Side-chain recognition between a minibinder and a MarR family regulator

The target was a DNA-binding transcriptional regulator of the MarR family, from Actinomycetes. Its site combined a short, serine-rich loop with neighbouring helices on which small nonpolar residues lay among charged ones.

Target sequence: MTSPAPDLATNLRVATLRLSRRLRRELVSSCTESQYAVLAALVHVGPLSPGELAERERVQAPSMTRTVAALEDVGLVARTKHPTDGRGVVVTITDAGREVVAETKRRRNAWLNQALAGLSEDERDTVARAAEILRRMTEG

Starting sequence of the 68-residue minibinder: MSERLKRLRRRYEALEEKYRSDVRFLKVMLKHAKKPEIIKALREAIKEREEALREVRRALEELERAAQ

Structure prediction before any mutation:
Amino acid sequence: MTSPAPDLATNLRVATLRLSRRLRRELVSSCTESQYAVLAALVHVGPLSPGELAERERVQAPSMTRTVAALEDVGLVARTKHPTDGRGVVVTITDAGREVVAETKRRRNAWLNQALAGLSEDERDTVARAAEILRRMTEG
Amino acid sequence: MSERLKRLRRRYEALEEKYRSDVRFLKVMLKHAKKPEIIKALREAIKEREEALREVRRALEELERAAQ
């Protein structure tokens, strides 16, 4: 008896994890995935407190404090006063931080476009529809 | 130039741009870094990328000569 063919859930898990691993290789040097996630959130949402960042990234507050401190140490974020809470602070992205996000996106898209160029038109259409479905499956 | 050489040239050009931008970002980070261990790590990373960049540029020069 031969092994059964993998089902859709197995194939999807393997394919998406492999794609994710490949895209992670396109990260700008010296920036960890945890650090990149913070920068990307700040670009997408705007200024956030360390607590809000910890909630969004589903990590404990001390871990987020360390990540924010590391980013500040190298000039990719800054802490400023909270706009409506005089005692609070928010984390803001710097111009250098924005450039890291933009360059990482550029590298990842460049690799994806090269990979997509090897597909037929029908395969590209299928991938486009799949990307939309995957976005819905994983988005709140 | 053959299609094989064109593809190899484009690959090296992409590597050159990647290493060039890495050096730029690492130098910005170095300007802000205050902790000695971080400064040391950034300087080593810059040195490694600059060496890689020189090797890629030499490879591109060899490809251009081969195409003439």

Every structure and every effect on binding described here was computed by a predictive model, and none was measured.

The starting design met the target mainly through helix 1, with further contacts from the following loop and helix 2. Each variant was made from, and compared with, the best design so far, called the template. The starting design was the first template.

The first variant combined K18R, D22N, F25N and K35M. In the template, binder K18 and D22 both engaged target R107, and D22 also hydrogen-bonded to the backbone of target S29. Binder F25 lay against target V28, E99, V100 and E103, while binder K35 formed a salt bridge with target D73. The modelled interface deteriorated sharply, leaving no reliable placement for the binder. Lost charge pairs and lost nonpolar packing were both plausible causes, but their effects could not be separated.

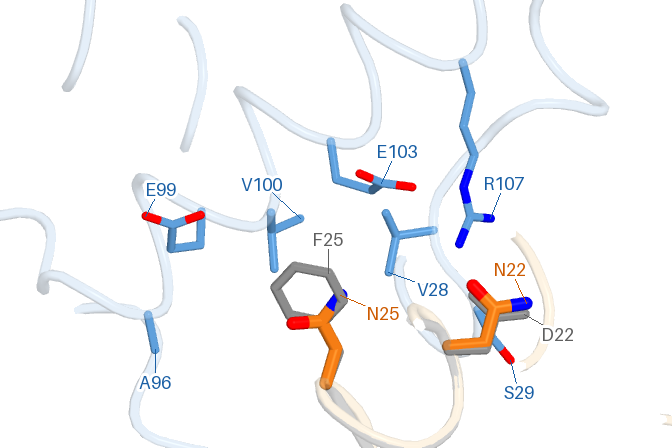
F25N and D22N laid onto the template's pose near target V28, S29, E103 and R107, with old side chains gray, new ones orange and target residues blue. Here and below, any dashes link polar atoms that lie close in one sampled model; the text goes by what most predictions agree on, which may be fewer bonds.

L42F changed a helix 2 leucine that only grazed target S30. This single swap made the modelled interface deteriorate greatly, and the binding arrangement became uncertain. So marginal a contact did not explain the result, although the larger ring may have crowded the target or disturbed the binder's own helices.

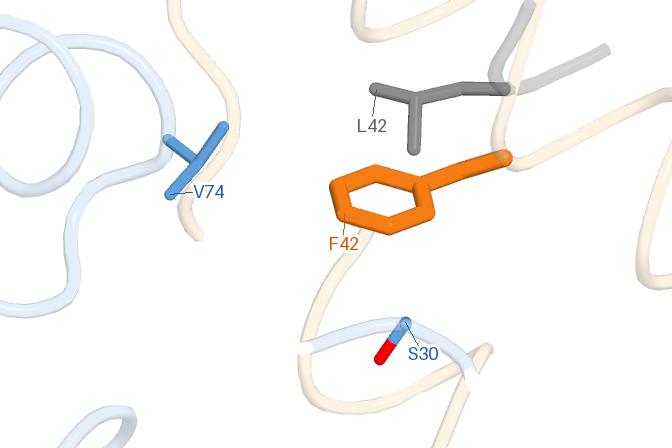
L42F beside target S30 and V74.

The next variant carried K18Y, L26A, H32Y and R49A. Binder K18 had rested on target R107, L26 had brushed target S29 and S30, H32 had covered target V74 and G75, and R49 had hydrogen-bonded to target S29. The modelled interface was essentially unchanged, and the template was kept. Both tyrosines preserved their predecessors' contacts, while A49 lost touch with the target and binder S21 lost its bond to target R107. Binder D22 gained a hydrogen bond to target S29, and binder M29 settled against target S30, which may have compensated.

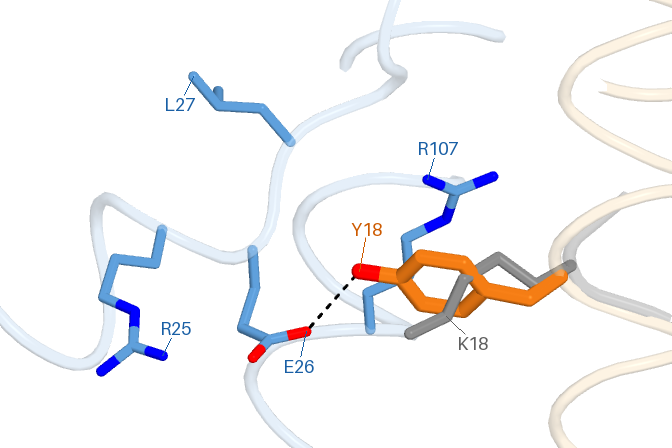
K18Y among target R25, E26, L27 and R107.

D22Y and L26H altered neighbouring turns of helix 1, where the aspartate had linked target S29 and R107 and the leucine had skirted target S29 and S30. A large deterioration of the modelled interface followed, with no dependable pose. Tyrosine lacks the charge and compactness of aspartate, which offered a likely explanation, though the histidine may have contributed.

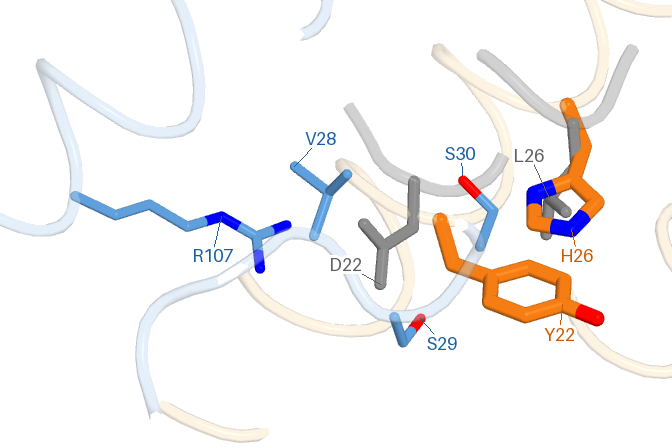
D22Y and L26H near target V28, S29, S30 and R107.

D22L, F25L, V28R and R49K were then made together. Binder D22 and R49 had both bonded to target S29, with D22 also pairing with target R107. Binder F25 had occupied the patch around target V100, and the binder's V28 had lightly touched target V74 and A96. The modelled interface deteriorated severely, and no new contacts could be trusted. Removing the carboxylate or placing arginine beside nonpolar residues could each have been costly.

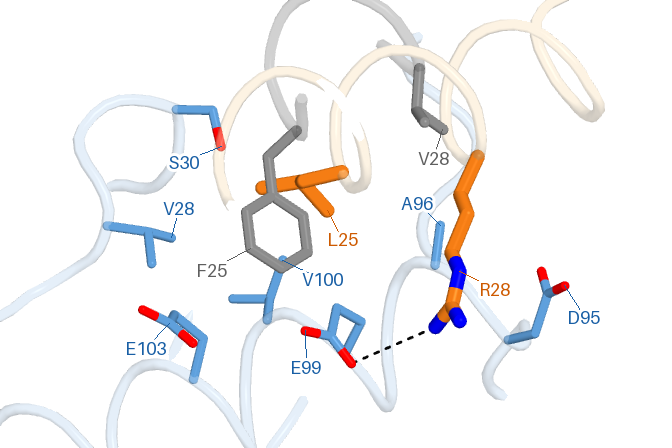
Binder swaps F25L and V28R near target V28, A96, E99, V100 and E103.

H32N replaced the histidine that lay over target V74 and G75, near the end of helix 1. The modelled interface held about level, so the swap was not retained. Asparagine covered the same residues, while binder K35 gained packing against target D73 and binder K18 lost its packing against target R107. This edge of the site apparently did not require a ring.

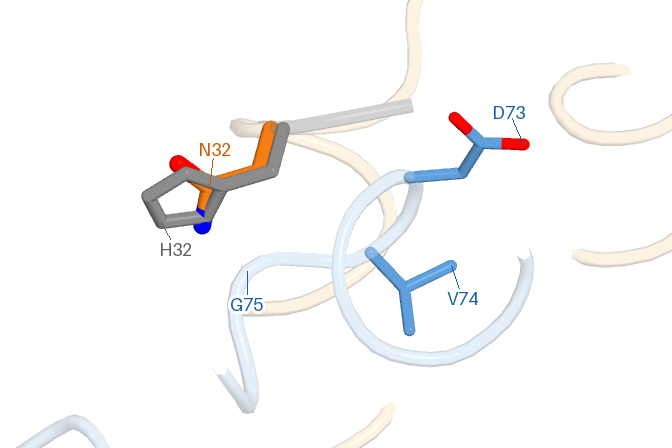
H32N beside target D73, V74 and G75.

F25E and K35T replaced the ring lying between target V28 and E103 and the lysine paired with target D73. Here the modelled interface deteriorated markedly, and the binder had no settled position. A glutamate next to target E99 and E103 would be expected to suffer repulsion, although loss of the loop's salt bridge could also have mattered.

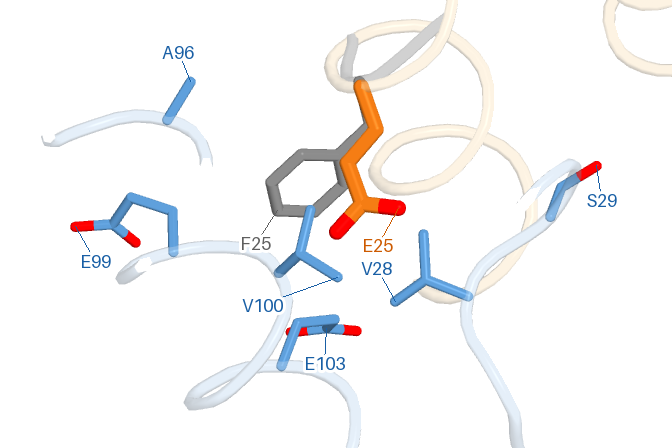
F25E laid onto the template's pose among target V28, E99, V100 and E103.

In the variant with M29L and R49A, the original methionine had leaned on target V74 and the arginine had bonded to target S29. The modelled interface deteriorated heavily, without a credible docking arrangement. Because R49A had been tolerated in an earlier combination, suspicion fell on M29L. Branched leucine may fit poorly where a flexible methionine can lie, but the swap was not tested alone.

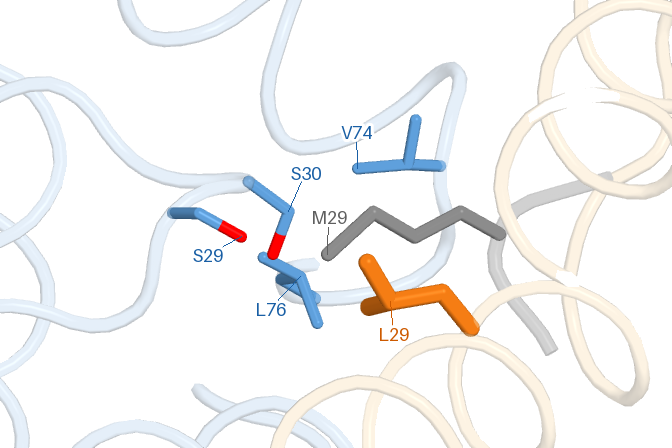
M29L near target S29, S30, V74 and L76.

F25L was next made by itself, replacing the ring that touched target V28, E99, V100 and E103. The modelled interface improved, and this variant became the template. Leucine kept those partners except V100. Elsewhere, binder M29 reached target L76, and binder K35 and I38 came to rest against target D73. A smaller side chain that was still nonpolar probably let the binder seat more closely. The earlier failure of a combination containing F25L had thus concealed a useful swap.

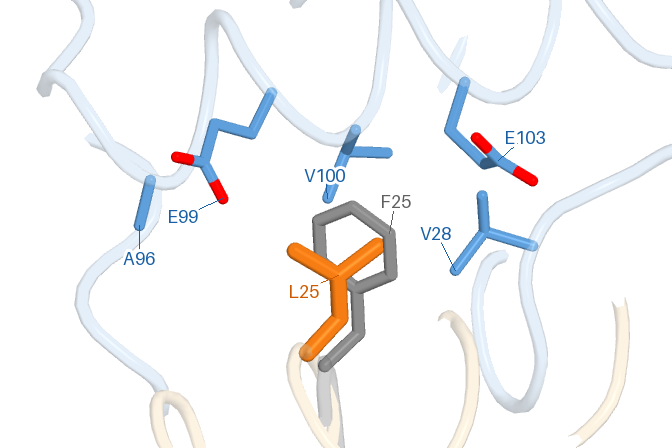
F25L among target V28, A96, E99, V100 and E103.

L26V and I38H changed a helix 1 leucine at the fringe of target S29 and S30 and a helix 2 isoleucine resting on target D73. With this pair the modelled interface improved, and both swaps entered the template. V26 packed against target S29, while H38 spread over target A70, D73 and V74 and hydrogen-bonded to D73. Binder K34 and K35 gained backbone hydrogen bonds with target D73, although the K35 salt bridge and the bond from binder R49 to target S29 were lost. Histidine seemed suited to this partly polar patch, but the credit could not be divided between the swaps.

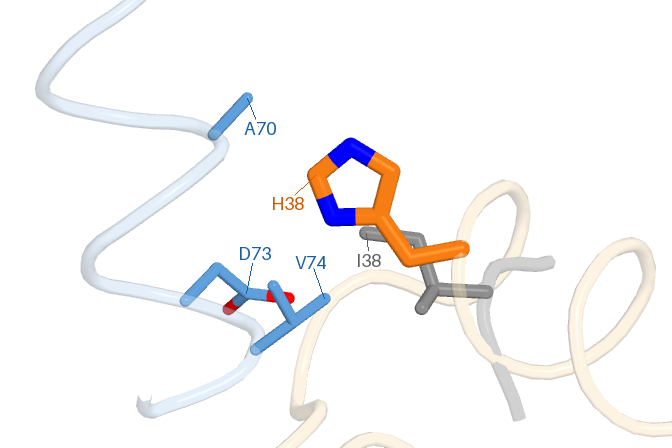
I38H beside target A70, D73 and V74.

K18Y and H32Y were applied to this template, in which K18 formed a salt bridge with target E26 as well as contacting target R107, and H32 still covered target V74 and G75. The modelled interface deteriorated steeply, and the binder could not be placed with confidence. Both tyrosines had been tolerated in a variant of the starting design, so context evidently mattered. The adjusted fit may have left less room for bulky rings.

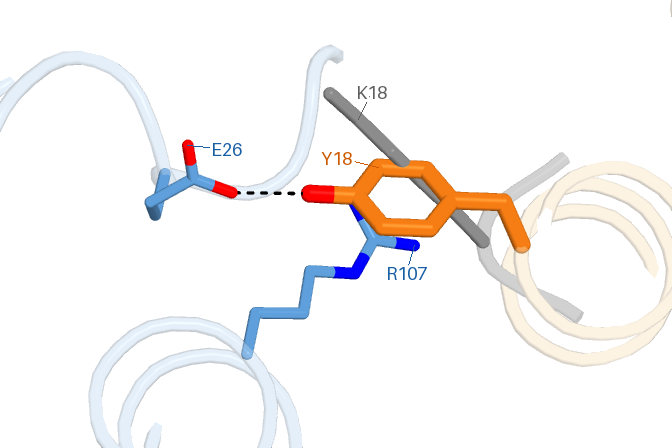
K18Y near target E26 and R107.

K18Q and H38S replaced the same lysine and the histidine spanning target A70, D73 and V74. There was little change in the modelled interface, and the template stood. Q18 kept the contacts with target R107 without the salt bridge to target E26, and S38 kept a hydrogen bond to target D73 without the wider packing. Neither lost interaction appeared essential in this setting.

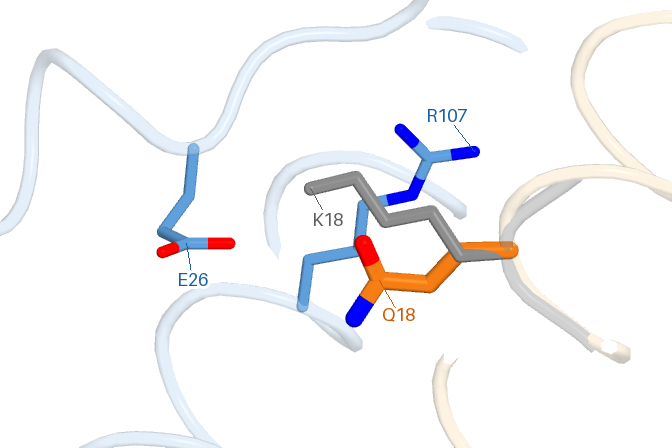
K18Q near target E26 and R107.

Another variant paired H38S with D22S, exchanging the histidine at target D73 and the aspartate between target S29 and R107. This time the modelled interface deteriorated greatly, and no trustworthy pose emerged. Since H38S had just been tolerated alongside K18Q, D22S was the likelier cause. Serine is shorter than aspartate and cannot form a salt bridge with arginine.

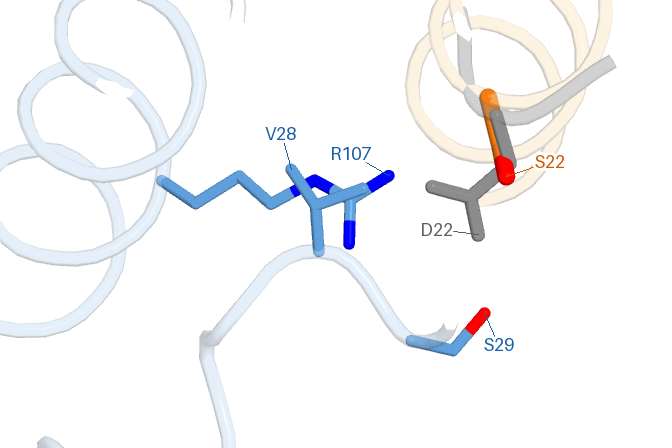
D22S near target V28, S29 and R107.

E17Q, L25F, K35G and A45P were spread across the binder. E17 had paired with target R106, L25 had contacted target V28, E99 and E103, K35 had engaged target D73, and A45 had just reached target S29 and S30. The result was a severe deterioration of the modelled interface, with the pose unresolved. Proline could have distorted helix 2 and glycine loosened the loop, while the other swaps removed a charge pair and reversed an earlier gain.

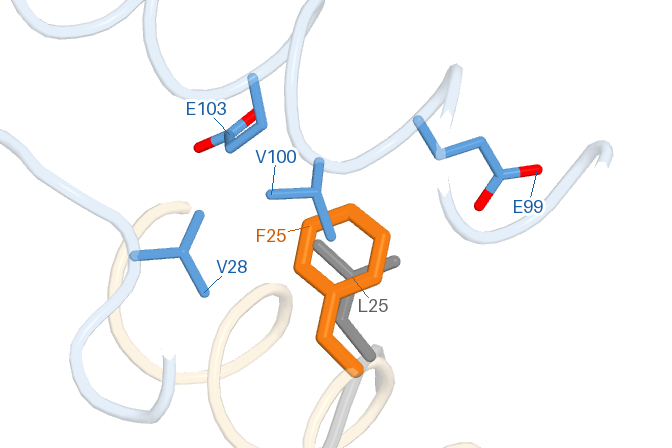
L25F among target V28, E99, V100 and E103.

V28I, H32N, R49N and E50K came next. Binder V28 had grazed target A96, H32 had lain on target V74 and G75, R49 had retained only a glancing contact with target S29, and E50 had no consistent partner. The modelled interface improved, and all four swaps were carried forward. N49 hydrogen-bonded to target S29, I28 lightly touched target V74 and A96, and N32 kept the histidine's contacts. K50 made no lasting contact, and binder K18 lost its salt bridge with target E26. The short amide at position 49 may have suited the target serine, but no swap was isolated as the cause.

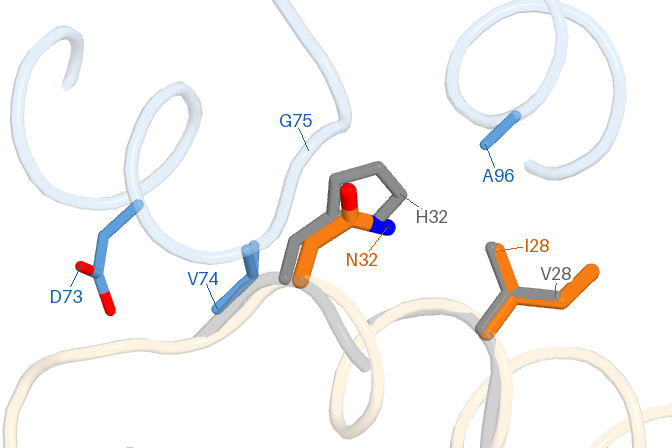
Binder swaps H32N and V28I near target D73, V74, G75 and A96.

L25N exchanged the leucine lying against target V28, E99 and E103 for a polar residue of similar size. The modelled interface deteriorated sharply, with no reliable bound arrangement. Size alone was therefore unlikely to explain the preference for leucine. The target valine and the hydrocarbon portions of the glutamates probably called for a nonpolar partner.

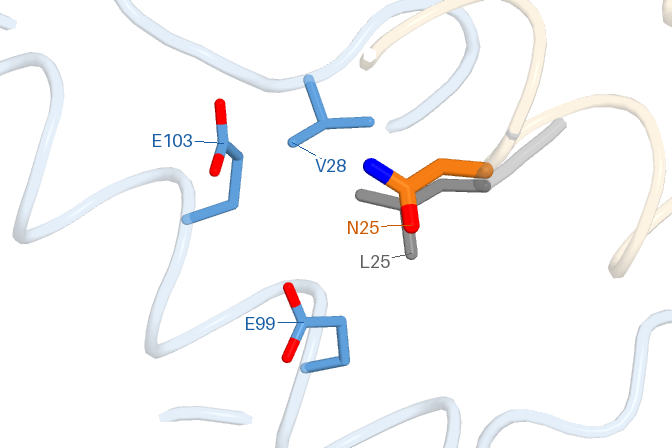
L25N among target V28, E99 and E103.

D22S and M29L replaced the aspartate that joined target S29 and R107 and the methionine that rested on target V74 and L76. Deterioration of the modelled interface was large, and the new contacts could not be defined. Each swap had appeared in an earlier unsuccessful pair, so either or both could have been responsible.

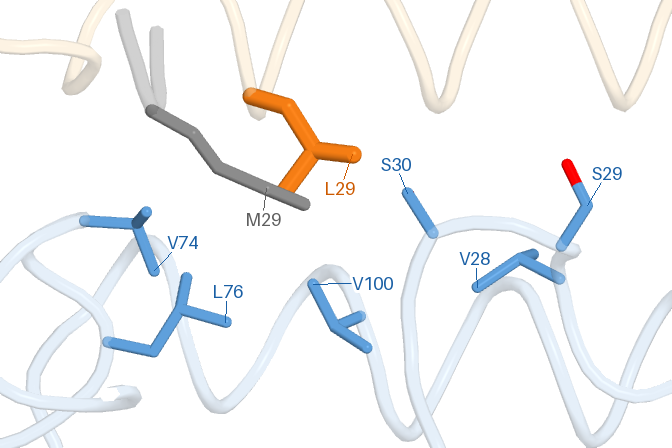
M29L near target V28, S30, V74, L76 and V100.

D22S and H38S were also tested on the updated template, where D22 still held target S29 and R107 and H38 still covered target A70, D73 and V74. The modelled interface deteriorated, though less drastically than when this pair was first tried. S22 hydrogen-bonded to target R107 but lost the salt bridge and the contacts with target S29, and S38 kept only the bond to target D73. Binder S21 gained hydrogen bonds to target E103 and R107, which apparently could not replace the lost charge pairing and packing.

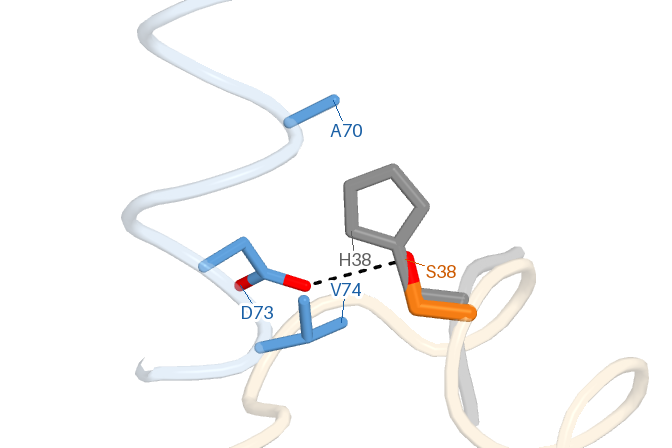
H38S beside target A70, D73 and V74.

The best design was the template carrying F25L, L26V, V28I, H32N, I38H, R49N and E50K. Its modelled interface was greatly improved over that of the starting design and was predicted with confidence.

Final sequence: MSERLKRLRRRYEALEEKYRSDVRLVKIMLKNAKKPEHIKALREAIKENKEALREVRRALEELERAAQ

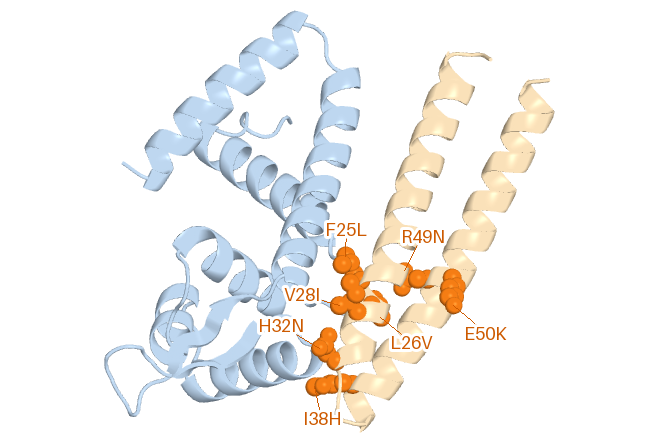
The whole final complex, with the target pale blue, the binder pale orange and the side chains that differ from the start shown as orange spheres.

The predictions favored a binder whose first helix presented aspartate at position 22, leucine at 25 and methionine at 29. The aspartate joined the backbone of target S29 to the charge of target R107, and every variant lacking it fared worse, although each carried other swaps too. Position 25 gave the most direct evidence, with leucine preferred to both phenylalanine and asparagine against target V28, E99 and E103. Methionine covered target V74 and L76, and its apparent advantage over leucine rested on paired swaps.

Around this core, the favored design placed binder V26 and N49 against target S29, and binder H38 and the loop residues K34 and K35 against target D73. Binder E17 and R24 added salt bridges with target R106 and E99, respectively. Binder positions 18 and 32 accepted amide side chains, whereas tyrosines at both were tolerated only in an early combination. The predictions argued against a polar residue at binder position 25 and phenylalanine at 42 and, less directly, against losing the carboxylate at 22, branching at 29 or putting proline into helix 2.